Antibody substitutions against a VapC family toxin

The target was a type II toxin-antitoxin system VapC family toxin from Nostocales.

Target sequence: MSDERLFLDTVFIQALLNKRDQYHALARAFLPRVRAAAEVWVTEAVLVEVGNALSAVNRPTAVQFIQQCYNTANLKVVAVDTLLLNRALQLYSDSYLAPLWINHKLVKKSVKL

Starting antibody Fv, numbered sequentially along each chain: VH: QVQLVQSGAEVKKPGSSVKVSCKASGGSFRLSGFSWVRQAPGQGLEWMGSIFLLDGKINYAQKFQGRVTITADESTSTAYMELSSLRSEDTAVYYCARLGLFPGNHWGQGTLVTVSS VL: DIQMTQSPSSVSASVGDRVTITCRASQGIGYDLNWYQQKPGKAPKLLIYAASKLESGVPSRFSGSGSGTDFTLTISSLQPEDFATYYCQQGEFTWTFGQGTKVEIK

The predicted pose of the binder on its target:
């Protein structure tokens, strides 16, 4: 049994949903590993970013994907709340160049806590 | 709830073609893949090909390359498999199977195609 | 092109027996392995996906294990309704089935 706990970030989802993305084939090939993972997570911030990024390219696919995430038992959708945002701001401040928004490493730490 | 309903049984002559339909309901059609699998009487399962609607990529089993055509119509939520140049050994039950991006797949009820003169 | 070799070809067993079916891939496939049950005249039914994960609604007496090249389906206590043929299947974009294992209830 796989021990992996995976976070689906915007780059992966955009590559998966946009067939013209240079990493589309790699994202598709990663699907068996996602299926085998013990836990799979995504944040609402990532889902909003996906919606924005795909709005001109493939809006109906983005809508269906986001809806699917809320109806998939094996995928955990994490609401972004004040506590999580404050933790991300703290890491951003401490790390100097770290992204402000939640990345897969931050979400994994929060889930484990 | 995802359901797949296939077209009815067909009797065909050698040299002709057959087109089997697989109508999907429930779930997201454009995020799905569809695979076609056949089973001759008393035999095992044999994959024929798949279409992934997300990018339109189609893969055919080498054995059927040139004789099988797999298509889909999002407006009717229907996947199709057409097999040409039929022979008696193509007599089988033909199944469609739906794949989502996430775990679980669903199978149609099967379509018996009988090829006889 | 990946080959899947199932063994045994058939099993004759009694209710309550532990039944083990194996599937071997010709090259490493990670966890990309499904198990299906098929009863006469019916479509295949997914039992196990990703080598070891139980599909919803499948009884807990079914379990799967393995990774890489060697995989096992186990029925911990055979029931009368488990009379069927079992198939392993590899692949997402191109599929390969094992030849099947027929389980007969004595």
């Amino acid at each position: 049994m796989s021990d992996e706990r995976l976070f689906l970030d915007t780059v992966f989802i955009q590559a998966l949903l946009n067939k013209r993305d240079q990493y589309h084939a790699l994202a598709r090939a990663f699907l068996p590993r996602v299926r085998a993972a013990a836990e799979v997570w995504v944040t609402e911030a990532v889902l909003v970013e996906v919606g924005n990024a795909l709005s001109a390219v493939n809006r109906p696919t983005a809508v269906q994907f986001i809806q699917q995430c809320y109806n998939t038992a094996n995928l955990k959708v994490v609401a972004v709340d004040t506590l999580l945002l404050n933790r991300a701001l703290q890491l951003y401040s401490d790390s100097y160049l770290a992204p402000l928004w939640i990345n897969h490493k931050l979400v994994k730490k929060s889930v484990k806590l | 709830q995802v359901q797949l309903v296939q077209s009815g049984a067909e009797v065909k002559k050698p040299g002709s073609s057959v087109k089997v339909s697989c109508k999907a309901s429930g779930g997201s059609f454009r995020l799905s893949g569809f695979s076609w699998v056949r089973q001759a009487p008393g035999q095992g399962l044999e994959w024929m090909g798949s279409i992934f609607l997300l990018d339109g990529k189609i893969n055919y089993a080498q054995k059927f390359q040139g004789r099988v055509t797999i298509t889909a119509d999002e407006s009717t939520s229907t996947a199709y498999m057409e097999l040409s140049s039929l022979r008696s050994e193509d007599t089988a039950v033909y199944y469609c199977a739906r794949l989502g991006l996430f775990p679980g797949n669903h199978w149609g009820q099967g379509t018996l195609v009988t090829v006889s003169s | 092109d990946i080959q899947m070799t199932q063994s045994p070809s058939s099993v004759s067993a009694s209710v309550g027996d532990r039944v083990t079916i194996t599937c071997r891939a010709s090259q490493g496939i990670g966890y990309d392995l499904n198990w299906y049950q098929q009863k006469p005249g019916k479509a295949p039914k997914l039992l196990i996906y990703a080598a070891s994960k139980l599909e919803s609604g499948v009884p807990s007496r079914f379990s799967g294990s393995g990774s890489g090249t060697d995989f096992t389906l186990t029925i911990s206590s055979l029931q009368p309704e488990d009379f069927a043929t079992y198939y392993c299947q590899q692949g997402e974009f191109t599929w390969t089935f094992g030849q099947g294992t027929k389980v007969e209830i004595k």

All structures here were predicted, and every binding outcome was computed from them rather than measured.

The first design, light Y31->W / light F93->M, was predicted to leave binding essentially unchanged. In CDR-L1, tryptophan kept the tyrosine's contacts with target M1 and S2 and reached A36, while in CDR-L3 methionine replaced phenylalanine against target R28. Some backbone hydrogen bonds disappeared elsewhere, and the starting antibody remained the working design.

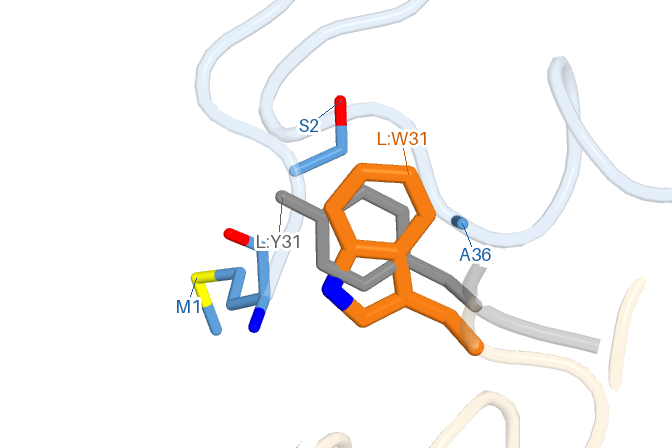
Light Y31->W is shown with target M1, S2 and A36, the old side chain in gray, the new in orange and target residues in blue. Each close-up shows one of several predicted models, with close polar atoms joined by dashes; the discussion ignores those that don't recur across predictions.

Heavy D55->Y / light D32->F was predicted to destabilize the complex severely and was dropped. Heavy D55, in CDR-H2, had formed a hydrogen bond to target H24 and a salt bridge with R28, whereas light D32 had no consistent contact. The variant could not be placed reliably, so losing an acid beside a basic patch was only a plausible explanation.

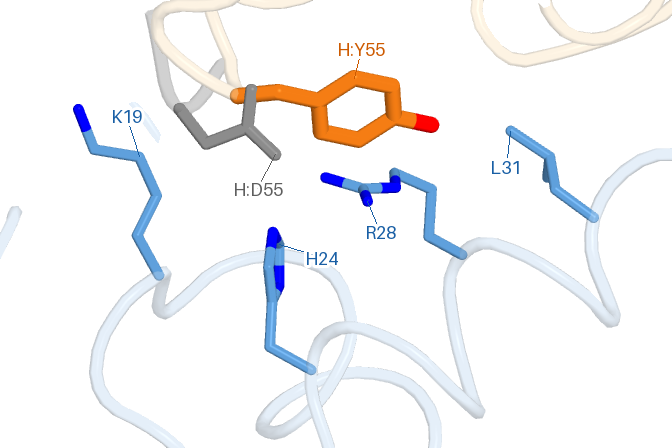
Heavy D55->Y is shown with target K19, H24, R28 and L31.

Next came heavy K57->D / light E92->D, which was computed to be favorable. The CDR-H2 lysine had lain against target R28, positive beside positive, and aspartate turned that encounter into a salt bridge. In CDR-L3, the shorter acid kept its salt bridge with target R35. The charge reversal seemed the likelier contributor, and both substitutions entered the working design.

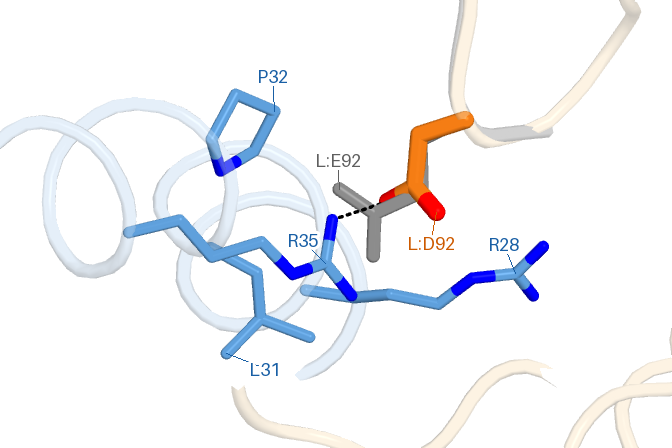
Light E92->D is shown with target R28, L31, P32 and R35.

Heavy L101->G / light F93->I was predicted to impair binding greatly. The CDR-H3 leucine had rested on target L16 and F65, and the light-chain phenylalanine on R28. No dependable structure emerged, but glycine presumably left a hydrophobic patch uncovered and loosened the loop. Neither substitution was kept.

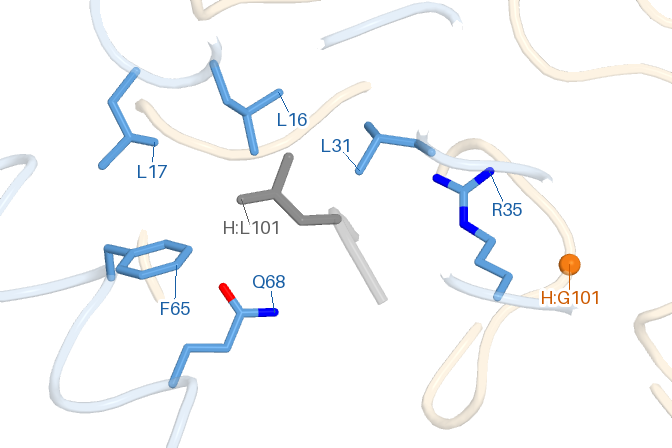
Heavy L101->G, overlaid on the earlier design's pose, is shown with target L16, L17, L31, R35, F65 and Q68.

With heavy F52->W / light Y31->L, predicted binding barely moved. Either aromatic ring in CDR-H2 lay against target R28, while the light-chain leucine retained A36 but gave up M1 and S2. Those terminal contacts seemed dispensable here, and the working design stood.

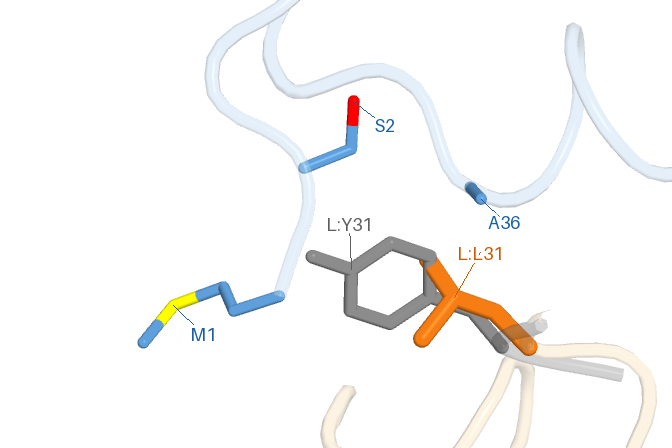
Light Y31->L is shown with target M1, S2 and A36.

Heavy G33->S / heavy P103->T was predicted to improve binding and was carried forward. Position 33, in CDR-H1, had no regular target contact either way, and the CDR-H3 threonine only grazed target R35, which proline had packed against. Nearby, heavy F102 exchanged target Q68 for V34. The loops may have settled differently, but the contacts did not explain the result.

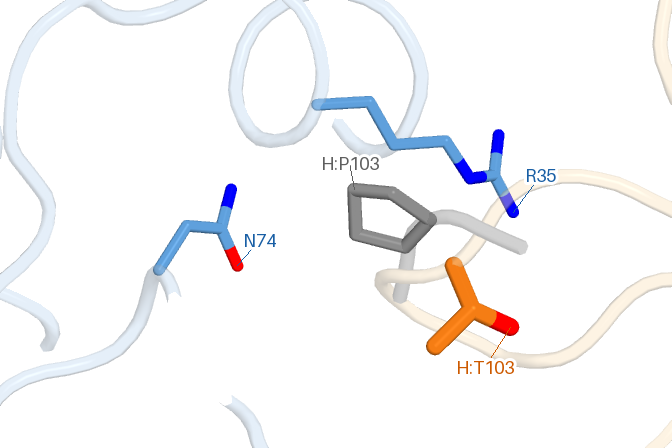
Heavy P103->T is shown with target R35 and N74.

Heavy R30->F / light K53->I was predicted to diminish binding and was set aside. The CDR-H1 arginine had hydrogen-bonded to target N58 and T61, and the CDR-L2 lysine to the backbone of R35 and A37. Their replacements merely touched target T61 and M1, respectively. Nonpolar side chains cannot supply such bonds, and either loss could have mattered.

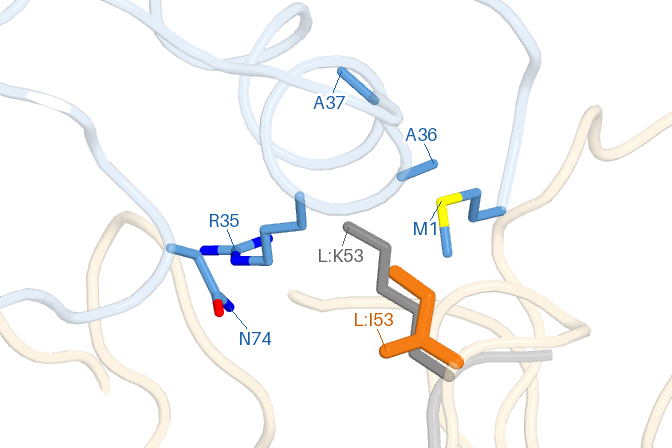
Light K53->I is shown with target M1, R35, A36, A37 and N74.

The pair heavy L99->I / light A50->F was computed to be neutral. In CDR-L2, phenylalanine extended the alanine's contact with target A36 to P32 and R33, but the CDR-H3 isoleucine drew away from R35, and light Y31 lost some packing. Gains and losses may have canceled, and the pair was not retained.

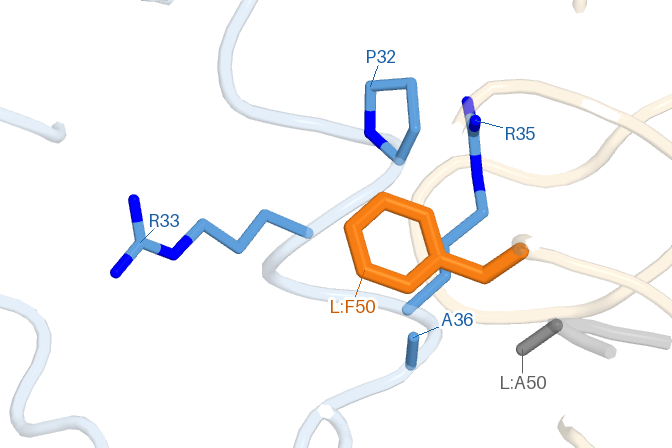
Light A50->F is shown with target P32, R33, R35 and A36.

Heavy T103->D / light F93->R also made little predicted difference and was left behind. Aspartate, like threonine, scarcely reached target R35. The new arginine put a positive charge beside target R28, but light D92 gained a salt bridge to that same residue, perhaps offsetting the repulsion.

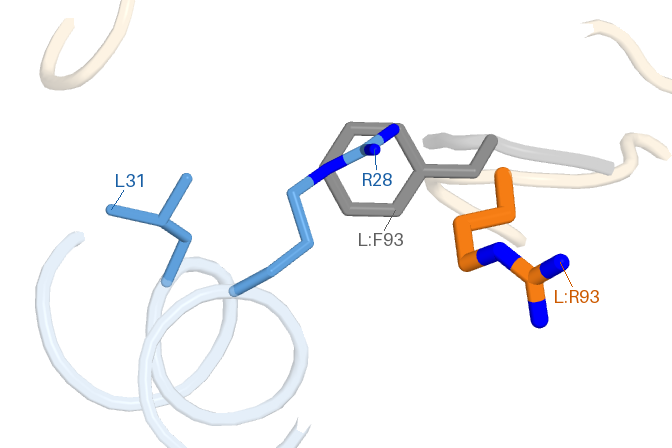
Light F93->R is shown with target R28 and L31.

For heavy N105->D / light D32->S, the prediction was again about level. Neither CDR-H3 residue engaged the target consistently. Serine largely gave up the aspartate's contact with target P32, which light D92 and F93 now covered, possibly in compensation. The working design stayed as it was.

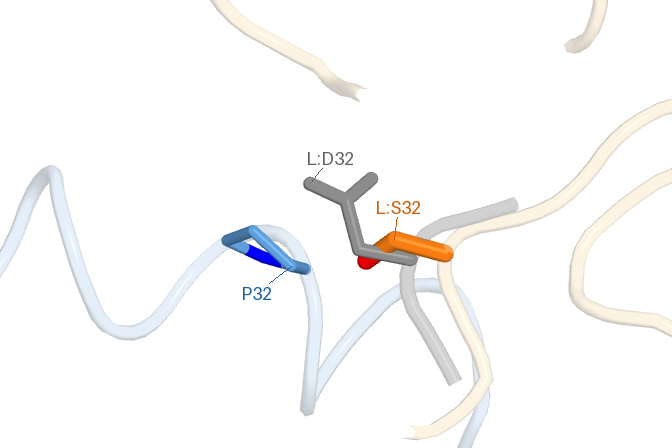
Light D32->S is shown with target P32.

Heavy F102->H / light Y31->F was computed to be unfavorable and was discarded. The CDR-H3 phenylalanine had nestled among target V34, F65, T72 and L75. Histidine lost V34 and L75 and met Q68 and C69 instead, while the light-chain ring kept its partners. The likelier cause was a smaller, more polar ring in a hydrophobic pocket.

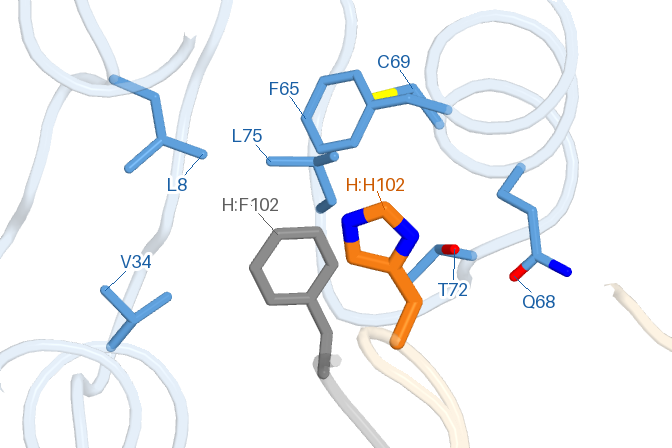
Heavy F102->H is shown with target L8, V34, F65, Q68, C69, T72 and L75.

Heavy R30->H / heavy L54->K was predicted to impair binding. Histidine kept the hydrogen bond to target T61 but not to N58. In CDR-H2, leucine had packed on target L16 and L17, whereas lysine touched L17 and bonded to the L16 backbone. Heavy D55 and D57 also lost packing, suggesting that a positive charge fitted poorly near this basic patch. The pair went no further.

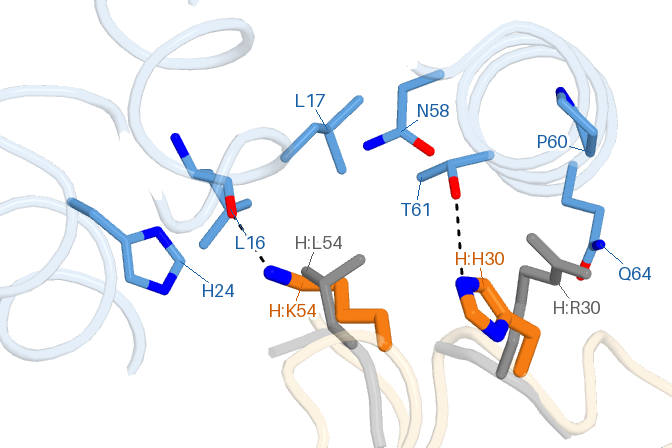
Heavy R30->H / heavy L54->K is shown with target L16, L17, H24, N58, P60, T61 and Q64.

Heavy F52->D / heavy D55->Q was predicted to destabilize the complex and was not adopted. Position 52 traded aromatic packing on target R28 for a salt bridge. Glutamine at 55 reduced its own salt bridge to a hydrogen bond and lost both the bond to target H24 and contact with K19. Apparently the acid's placement mattered, or the ring did.

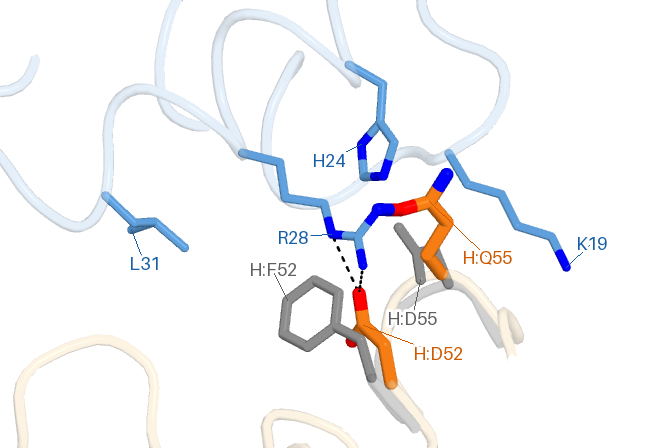
Heavy F52->D / heavy D55->Q is shown with target K19, H24, R28 and L31.

Heavy L101->F / light E55->Q was predicted to boost binding. Leucine by now touched target L31 and F65, and phenylalanine spanned these and L16 while preserving the backbone hydrogen bond to R35. The CDR-L2 position had no lasting target contact before or after, so fuller hydrophobic packing was the more probable explanation. This became the working design.

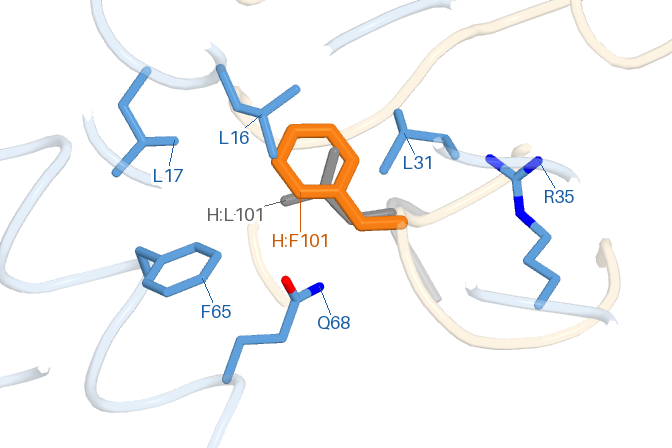
Heavy L101->F is shown with target L16, L17, L31, R35, F65 and Q68.

Heavy F101->V / light S52->Q was predicted to diminish binding and was rejected. Valine kept the backbone bond to target R35 but lost L16, L31 and F65, presumably being too short. In CDR-L2, glutamine added a backbone hydrogen bond to the serine's contact with target M1, evidently without making up the difference.

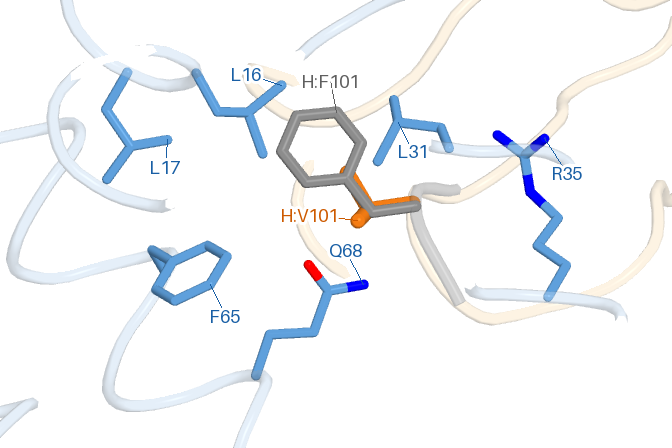
Heavy F101->V is shown with target L16, L17, L31, R35, F65 and Q68.

Light Y31->M / light Y49->S was computed to be unfavorable. Methionine still touched target M1 but lost the hydrogen bond to its backbone, along with S2 and A36. The framework tyrosine had only brushed target R35 and N74, and serine reached neither. Because leucine at 31 had been tolerated, Y49 may have played a supporting role. Both tyrosines stayed.

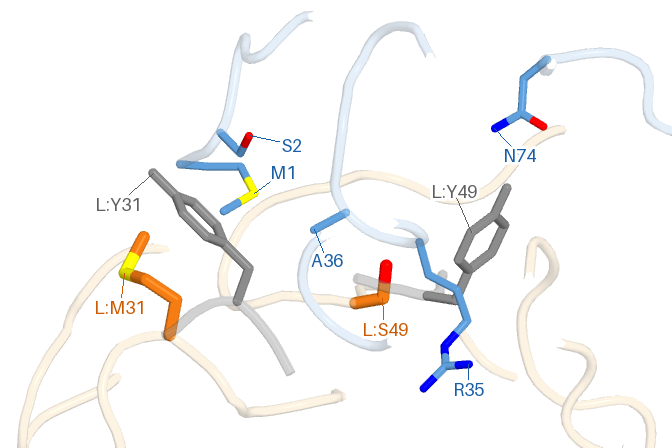
Light Y31->M / light Y49->S is shown with target M1, S2, R35, A36 and N74.

Heavy R30->N / light S52->W was predicted to have little net effect. Asparagine abandoned the arginine's contacts with target N58, T61 and Q64. Tryptophan spread from target M1 across S2, A36 and A38 and bonded to the A36 backbone. One edge of the interface may have compensated for the other, and the working design was unchanged.

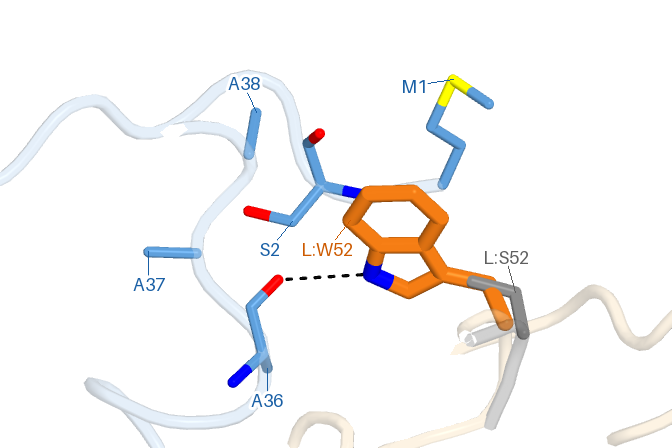
Light S52->W is shown with target M1, S2, A36, A37 and A38.

Heavy F101->Y / light Y31->N was predicted to impair binding sharply. Tyrosine retained target L16 and L31 but lost F65, and asparagine barely met M1, S2 and A36. A hydroxyl may have been unwelcome in the hydrophobic patch, though the lost light-chain packing could have contributed too. Neither was kept.

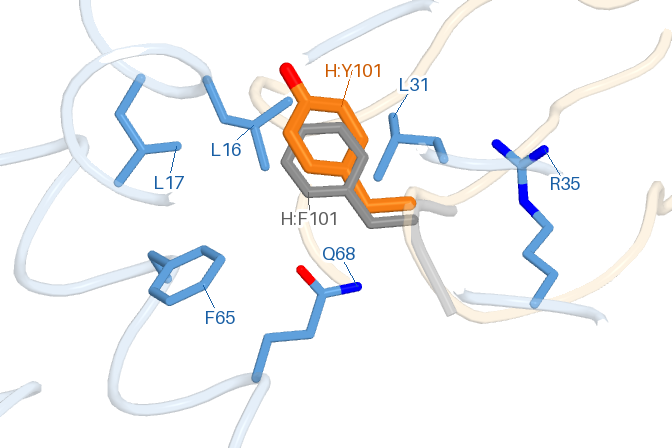
Heavy F101->Y is shown with target L16, L17, L31, R35, F65 and Q68.

The best design overall carried heavy G33->S / K57->D / L101->F / P103->T and light E55->Q / E92->D. It was predicted to improve binding greatly over the start, with a confidently modeled interface.

Final sequence: VH: QVQLVQSGAEVKKPGSSVKVSCKASGGSFRLSSFSWVRQAPGQGLEWMGSIFLLDGDINYAQKFQGRVTITADESTSTAYMELSSLRSEDTAVYYCARLGFFTGNHWGQGTLVTVSS VL: DIQMTQSPSSVSASVGDRVTITCRASQGIGYDLNWYQQKPGKAPKLLIYAASKLQSGVPSRFSGSGSGTDFTLTISSLQPEDFATYYCQQGDFTWTFGQGTKVEIK

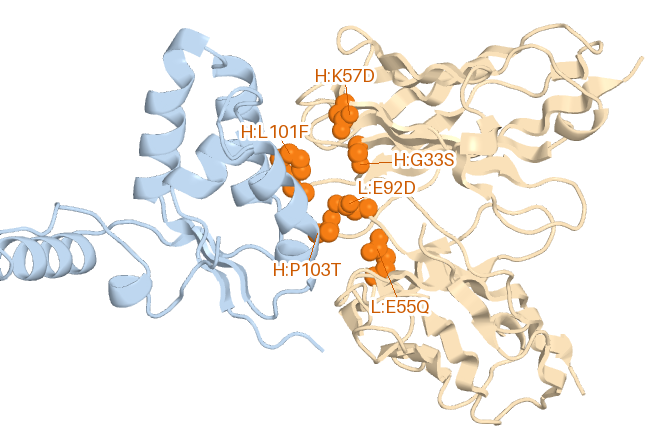
The whole final complex is shown with the target in pale blue, the antibody in pale orange and side chains differing from the start as orange spheres.

Although substitutions always came in pairs, the predictions favored a recognizable pattern. At its center were phenylalanines at heavy 101, against target L16, L31 and F65, and at heavy 102, against L8, V34, F65 and L75. Target R28 favored aspartates at heavy 55 and 57 with an aromatic ring at heavy 52, beside a leucine at heavy 54. Target R35 was held by the CDR-H3 backbone and an aspartate at light 92.

Around the edges, the predictions favored keeping the hydrogen-bonding side chains of heavy R30 and light K53, along with light Y31 and Y49, while light 50 and 93 accepted some variety. They argued against small or polar side chains at heavy 101, histidine at heavy 102, lysine at heavy 54 or 57, and removing the acid at heavy 55.